# Nanobody substitutions against a DNA repair methyltransferase

The target is methylated-DNA--[protein]-cysteine S-methyltransferase from Candidatus Bathyarchaeota archaeon RBG_13_60_20.

Target sequence: MKLRFHRFHTAFGEFAVVWDHSEKIKKVYLPGKSVSLKRDFPSAEPAVSPNISSTSEDIIRFLDGRDVRFNLGLVALEECSSFQRRVLLAEYGIPRGYVSTYRRIAEHVGSPGGSRAVGGALSGNPFPIIIPCHRAVRSDGGLGGYQGGLEMKKRLLAMEGVGLTRNKVNMKLVYY

Starting nanobody, numbered sequentially: EVQLVESGGGLVQAGGSLRLSCVASGISFNLLLMAWYRQPPGNERDWVATINLDGTFYADSVKGRFTVSRDNAKNTLYLQMNSLEPEDTATYYCWDIIKNIWGQGTLVTVSS

The predicted pose of the binder on its target:
């Protein structure tokens, strides 16, 4: 299977996406993370297609603060485990301006008590930004973690009108 | 290169009003995604308000009393603060979210 990659500049720095012959995105690299791209995908070559270019522009617009709804038909969700896929779909359903908690996401996907496993599934999200894993927080309103670091998570939430008081999000904004 | 400078802070009695300004200097400034934060004495910076492409958003503690606005011709972000309370005492900072640039802050003191 021939894989390809596309690098592009955003307000947060350089992104890369890895995609396949079906124009499915296999991995989104946040700024500073694409140093591992050649290790992870040694045969991938630079290329772009109209759909990949359009998705890359949507990521740029999202990171400029615009409300963007990504087409999940463009990501290789079928390659995720059943549990991770359910978590990612629940996460995708959290609207801009809202958050959820790892605990509530676990309950929503039929795995009560599985908040740590949800955190693991979100930390391994192959499609950050497209699937907005920055919208998951701890039950006490604390940020938890983020692949791009907590400063990036704070900026992403701030762009969506979700601020922090005492380093915690307003729990009235919890979606599920 | 780009600097944000807050002004308009000072001492005010409870129930009073102040208008804070945040002026951008250096290069072109579009004020598309901006926020106000405040740092009460001995505490961390807390969110006050955001202006973004969807509109304006406010912390519950200031909603209805504070209004964020912008004047792109003057490269200035404003925070109108009405019905001030002693718990509004803090150093107020503006933040350009896209450029990730903070101002130096302006002190607001609300006496009872």
């Amino acid at each position: 299977m021939k894989l390809r990659f596309h690098r592009f500049h955003t307000a947060f720095g350089e992104f890369a996406v890895v995609w396949d012959h079906s124009e499915k995105i296999k991995k989104v690299y946040l700024p500073g993370k694409s140093v591992s791209l050649k290790r992870d995908f040694p045969s991938a070559e630079p290329a772009v297609s109209p759909n990949i270019s359009s998705t890359s522009e949507d990521i740029i617009r999202f990171l400029d603060g615009r409300d963007v709804r990504f087409n999940l038909g463009l990501v290789a969700l079928e390659e995720c485990s059943s549990f991770q896929r359910r978590v990612l779909l629940a996460e995708y359903g959290i609207p801009r301006g809202y958050v959820s908690t790892y605990r509530r996401i676990a309950e929503h996907v039929g795995s009560p008590g599985g908040s740590r496993a949800v955190g693991g599934a979100l930390s391994g999200n192959p499609f950050p930004i497209i699937i907005p894993c920055h919208r998951a927080v701890r039950s006490d309103g604390g940020l938890g973690g983020y692949q791009g670091g907590l400063e990036m998570k704070k900026r992403l939430l701030a762009m969506e009108g979700v601020g922090l008081t005492r380093n915690k999000v307003n729990m009235k904004l919890v979606y599920y | 290169e780009v600097q944000l400078v807050e002004s308009g802070g000072g001492l005010v009695q409870a129930g009073g009003s102040l208008r804070l300004s945040c002026v951008a200097s250096g290069i072109s400034f579009n004020l598309l995604l901006m926020a106000w934060y405040r740092q009460p004495p001995g505490n961390e910076r807390d969110w006050v308000a955001t202006i973004n492409l969807d509109g304006t958003f406010y912390a519950d503690s200031v909603k209805g009393r504070f209004t964020v606005s912008r004047d792109n011709a003057k490269n200035t972000l404003y925070l109108q603060m009405n019905s001030l309370e002693p718990e509004d005492t803090a150093t107020y900072y503006c933040w350009d979210i896209i450029k990730n640039i903070w101002g130096q802050g302006t002190l607001v003191t609300v006496s009872s």

All structures and binding outcomes here are computed predictions, not measurements.

## CDR3 and its neighboring loops

Round 1. Nanobody N100, in CDR3, rests against target R155. What does the longer amide of N100Q do?

Result: Predicted affinity is about the same, so the starting design remains the parent sequence. Q100 still meets R155, suggesting that either amide serves.

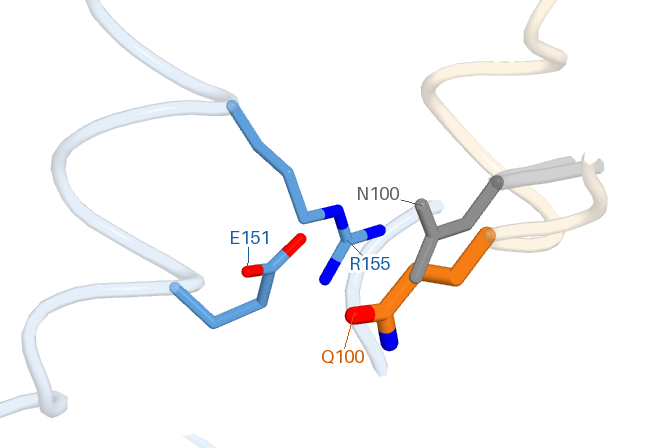
N100Q beside target E151 and R155, with the old side chain gray, the new one orange and target residues blue. In every panel, a dashed line is a polar contact in that particular model; a bond that most other predictions lack is treated as absent in the text.

Round 2. L53 in CDR2 touches target R66, while I97 in CDR3 lies against helical target residues R155, A158 and M159. How does L53T+I97Y fare?

Result: The pair is expected to hurt and is dropped. T53 only grazes the target, and Y97 keeps a backbone hydrogen bond to R155 but stops packing against it. The ring may fit poorly, though neither substitution is tested alone.

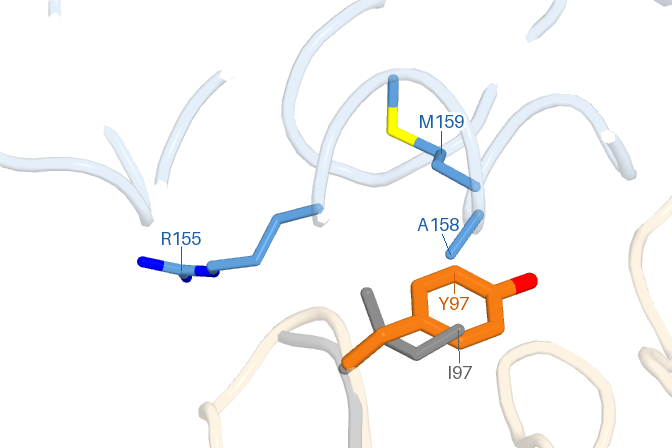
I97Y with target R155, A158 and M159.

Round 3. L33 in CDR1 contacts target G65 and M159, D54 forms a salt bridge with target R96, and I97 sits on the helix. What follows from L33K+D54E+I97M?

Result: Predicted affinity is far lower, and the parent sequence stays. No reliable binding pose emerges. A charged lysine beside nonpolar M159 is one possible cause.

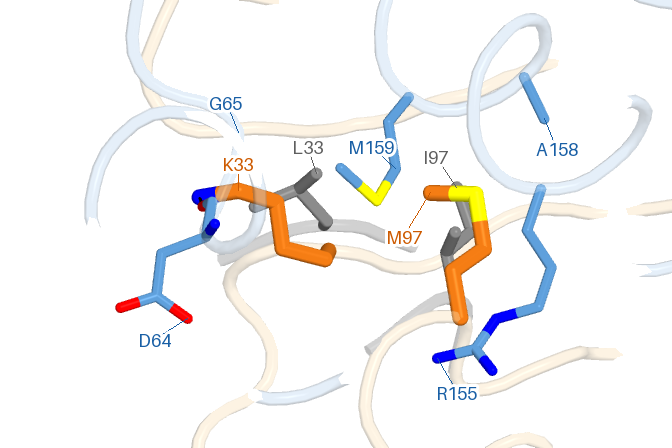
I97M and L33K with target D64, G65, R155, A158 and M159.

Round 4. L33 touches target G65 and M159, G55 has no stable contact, and N100 meets target R155. What about L33P+G55S+N100Q?

Result: The combination is expected to help and becomes the parent sequence. P33 retains M159, S55 makes no stable contact, and Q100 retains R155. Nanobody T50 and N52 gain hydrogen bonds to the backbones of target A158 and G65, respectively, although D54 loses its salt bridge. Since N100Q alone was neutral, proline or serine may be settling the loops.

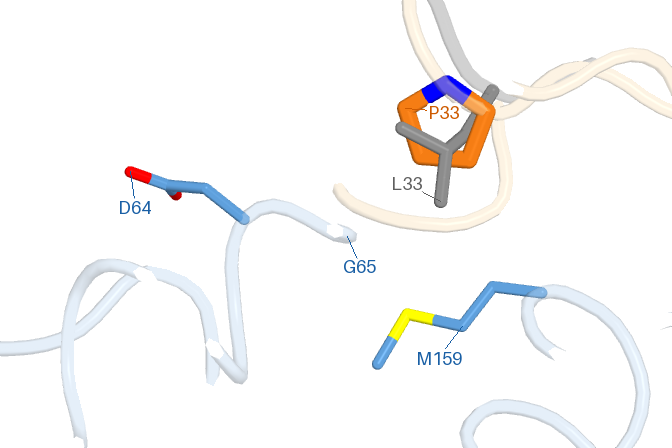
L33P with target D64, G65 and M159.

## CDR2 and the surface around it

Round 5. Nanobody L53 now only brushes target R66. Does L53S change anything?

Result: Predicted affinity is higher, and S53 joins the parent sequence. It lightly touches target D64 and R66, while nanobody F57 gains target E160 and I98 gains target F12. A small polar residue may suit this charged edge and let its neighbors settle.

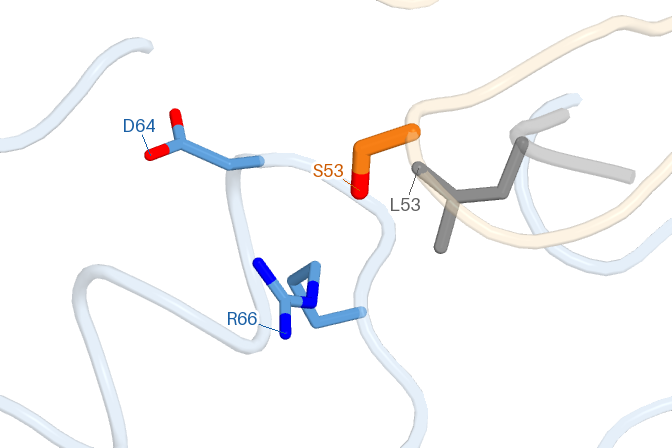
L53S with target D64 and R66.

Round 6. S53 sits lightly against target D64 and R66. What happens when S53D adds a negative charge?

Result: This is expected to hurt greatly, so serine stays. D53 merely grazes R66, and nanobody I98 shifts from target F12 to D64. Repulsion from acidic D64 is plausible, but the modest contact changes do not explain so large an effect.

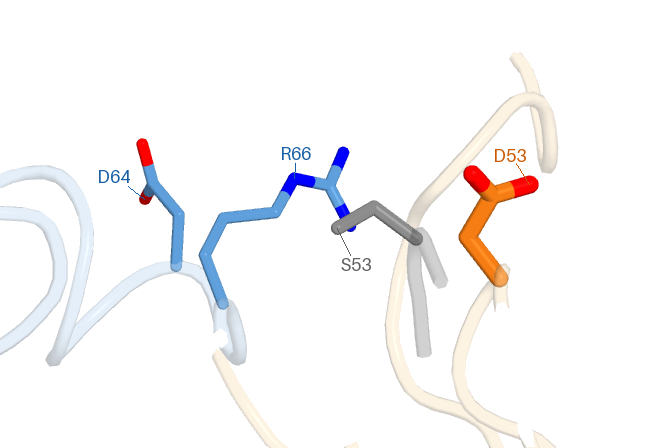
S53D with target D64 and R66.

Round 7. S53 skims target D64 and R66, S55 skims target R96, and I98 in CDR3 lies against target A11 and F12. How does S53N+S55G+I98L compare?

Result: Predicted affinity is lower, and the set is discarded. L98 trades F12 for D64, N53 makes only glancing contacts, and nanobody N52 loses its hold on target G65. These losses may explain the decline, but no single substitution can be blamed.

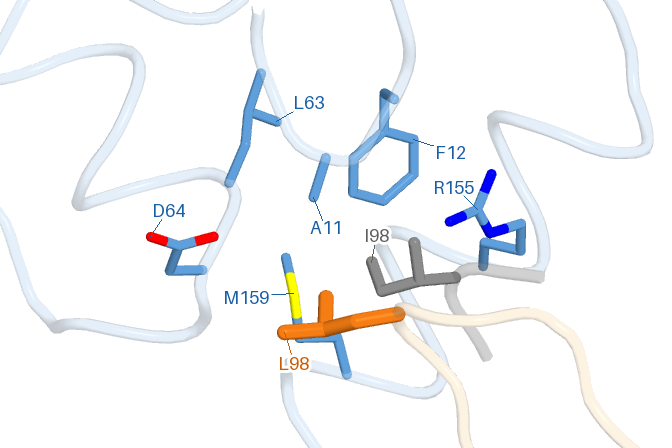
I98L with target A11, F12, D64 and R155.

Round 8. Nanobody T50 hydrogen-bonds to the backbone of target A158 and leans on M159. What does T50Q do?

Result: Predicted affinity falls sharply, and T50 is kept. The variant cannot be placed confidently. Glutamine can also donate a hydrogen bond, but is probably too long for this spot.

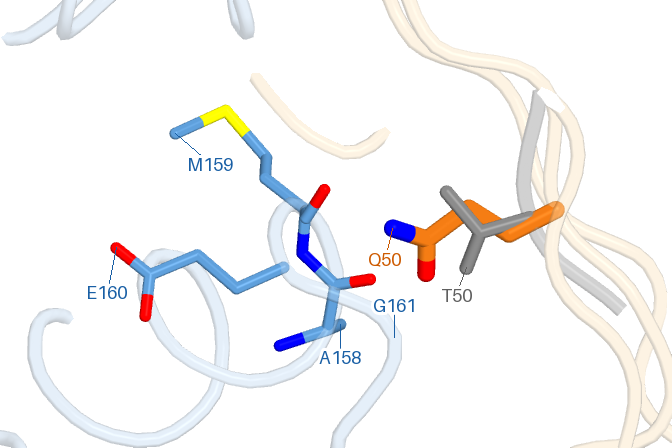
T50Q overlaid on the parent pose, with target A158, M159, E160 and G161.

Round 9. N52 hydrogen-bonds to the backbones of target G65 and M159, while I97 covers the target helix. What comes of N52P+I97S?

Result: The pair is expected to hurt badly and is rejected. With no dependable pose, the reason is inferred: proline removes the bridging amide, and serine gives up nonpolar surface.

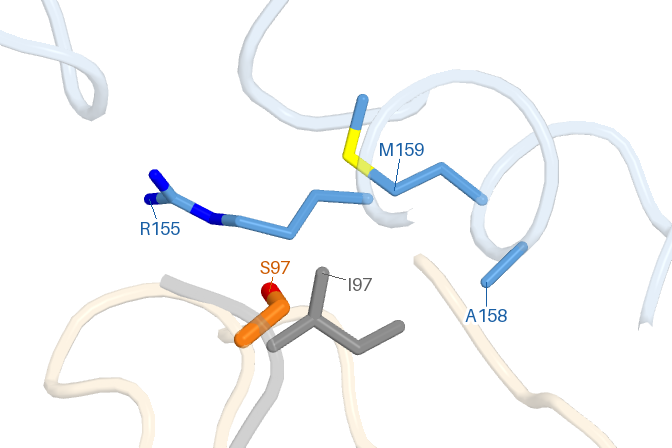
I97S overlaid on the parent pose, with target R155, A158 and M159.

Round 10. T50 and I97 both meet target A158 and M159, and F57 lies over target E160 and G161. How does T50M+F57D+I97E fare?

Result: Predicted affinity is much lower, leaving the parent sequence unchanged. No convincing complex forms in the prediction. Losing the threonine hydroxyl and turning two hydrophobic residues into acids could each contribute.

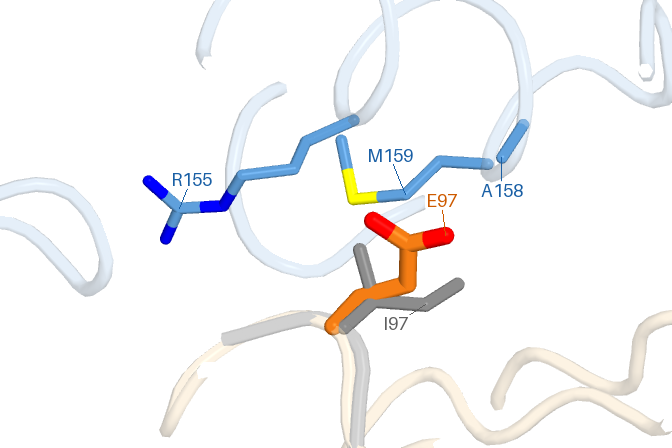
I97E overlaid on the parent pose, with target R155, A158 and M159.

## The target helix and the G65 loop

Round 11. W95 in CDR3 lies against target R155. What is the effect of W95Q?

Result: It is expected to hurt, so tryptophan stays. Q95 has no lasting target contact, suggesting that a slim amide cannot replace a broad ring against arginine.

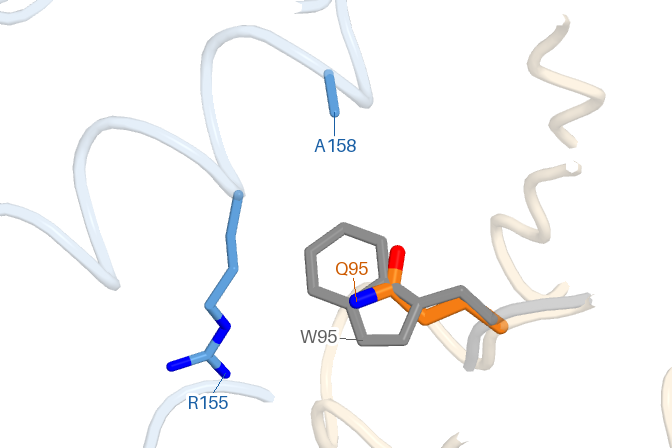
W95Q with target R155 and A158.

Round 12. Nanobody P33 touches target M159. What does the larger, polar ring of P33H bring?

Result: Predicted affinity is lower, and proline remains. H33 keeps M159, packs against target D64 and hydrogen-bonds to its backbone, but nanobody N52 loses target G65. The new contacts apparently do not repay that loss.

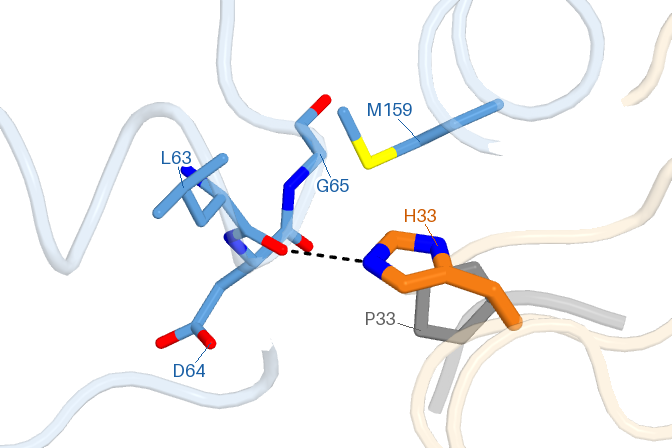
P33H with target L63, D64, G65 and M159.

Round 13. Nanobody N52 bridges the backbones of target G65 and M159. How does N52F compare?

Result: A large drop in predicted affinity rules it out. The pose is uncertain, but phenylalanine's side chain cannot make those hydrogen bonds and probably crowds the site.

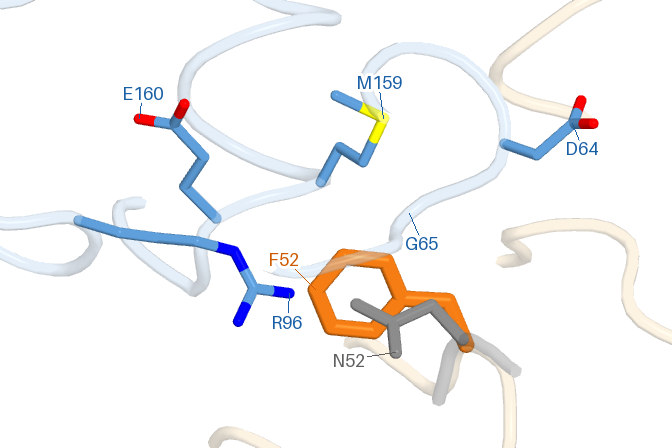
N52F with target D64, G65, R96, M159 and E160.

Round 14. P33 meets target M159, N52 links that residue to target G65, and I98 touches target A11 and F12. What about P33G+N52Q+I98V?

Result: Together they are expected to hurt severely, and none is kept. No trustworthy pose is found. A looser loop, an overlong amide and a shorter hydrophobic side chain are all possible causes.

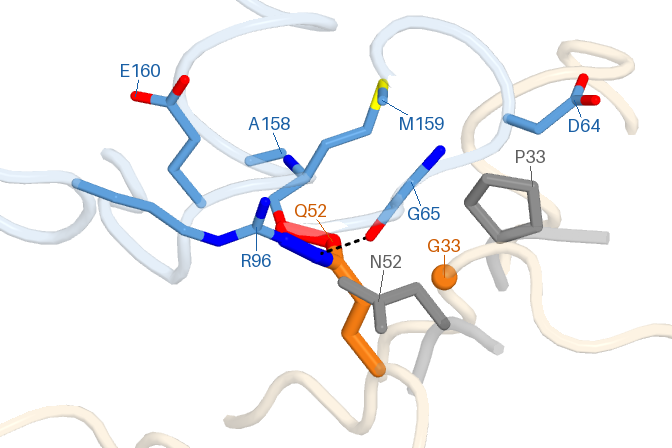
N52Q and P33G with target D64, G65, R96 and M159.

## CDR1 and adjoining contacts

Round 15. Nanobody F29 and L32 have no stable target contacts. Does F29S+L32N matter?

Result: Predicted affinity is higher, and both enter the parent sequence. Neither new residue engages the target, although framework E44 gains packing against target N167. The contacts do not readily explain the gain; an indirect effect on CDR1 shape is possible.

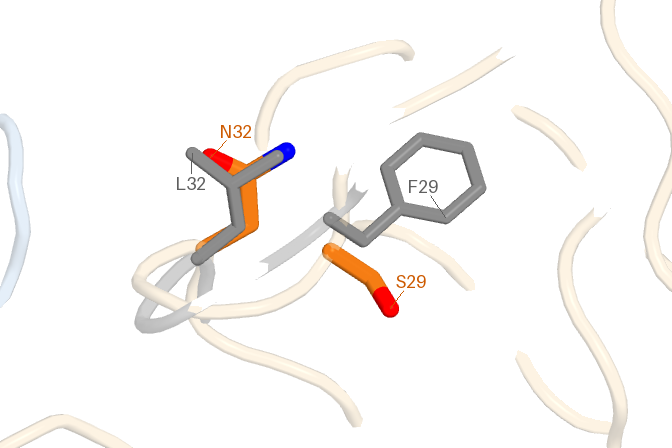
F29S and L32N, with no target residue near enough to draw.

Round 16. P33 now touches target D64 and M159, N52 bonds to the target backbone, and I97 rests on the helix. What does P33D+N52D+I97L do?

Result: Predicted affinity is far lower, so the parent sequence stands. The complex cannot be modelled reliably. D33 may repel D64, D52 lacks the amide's hydrogen bond donor, and leucine may fit the helix differently.

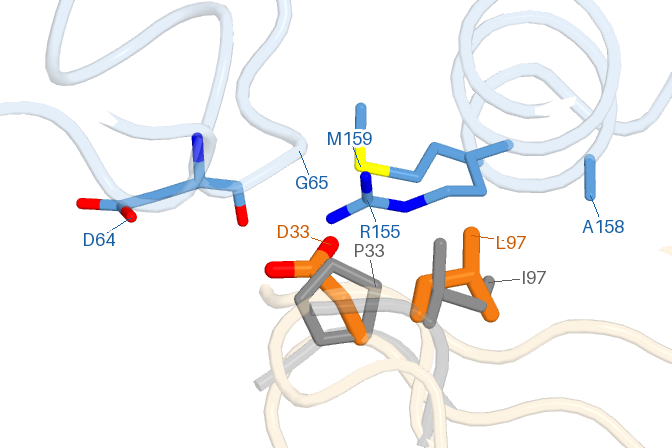
I97L and P33D overlaid on the parent pose, with target D64, G65, R155, A158 and M159.

## What the target wants

The best design carries F29S+L32N+L33P+L53S+G55S+N100Q, and its predicted affinity is far higher than at the start.

Final sequence: EVQLVESGGGLVQAGGSLRLSCVASGISSNLNPMAWYRQPPGNERDWVATINSDSTFYADSVKGRFTVSRDNAKNTLYLQMNSLEPEDTATYYCWDIIKQIWGQGTLVTVSS

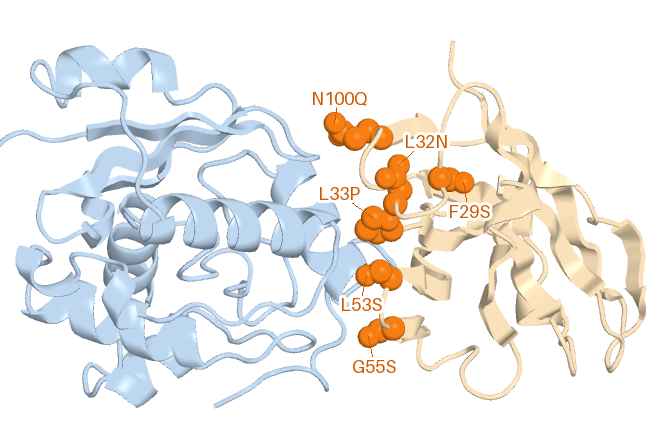
The final complex, with the target pale blue, the nanobody pale orange and substituted side chains as orange spheres.

The predictions favor hydrophobic cover around the target helix: nanobody W95 on R155, I97 across R155, A158 and M159, and P33 on M159. Beside these, I98 meets target A11 and F12, and F57 covers target E160 and G161. Short hydrogen bond donors, T50 and N52, suit the target backbone, and small, neutral serine does best among the residues tried at 53. Polar residues at 29 and 32 are favored as a pair. Framework contacts, never varied, extend the site: D46 and W47 hydrogen-bond to the backbones of target R166 and L164, and D60 pairs with target K172.

The predictions disfavor longer or bulkier residues at 50 and 52, aspartate at 53, histidine at 33 and loss of the ring at 95. Every variant replacing I97 also fares worse, though always alongside other substitutions.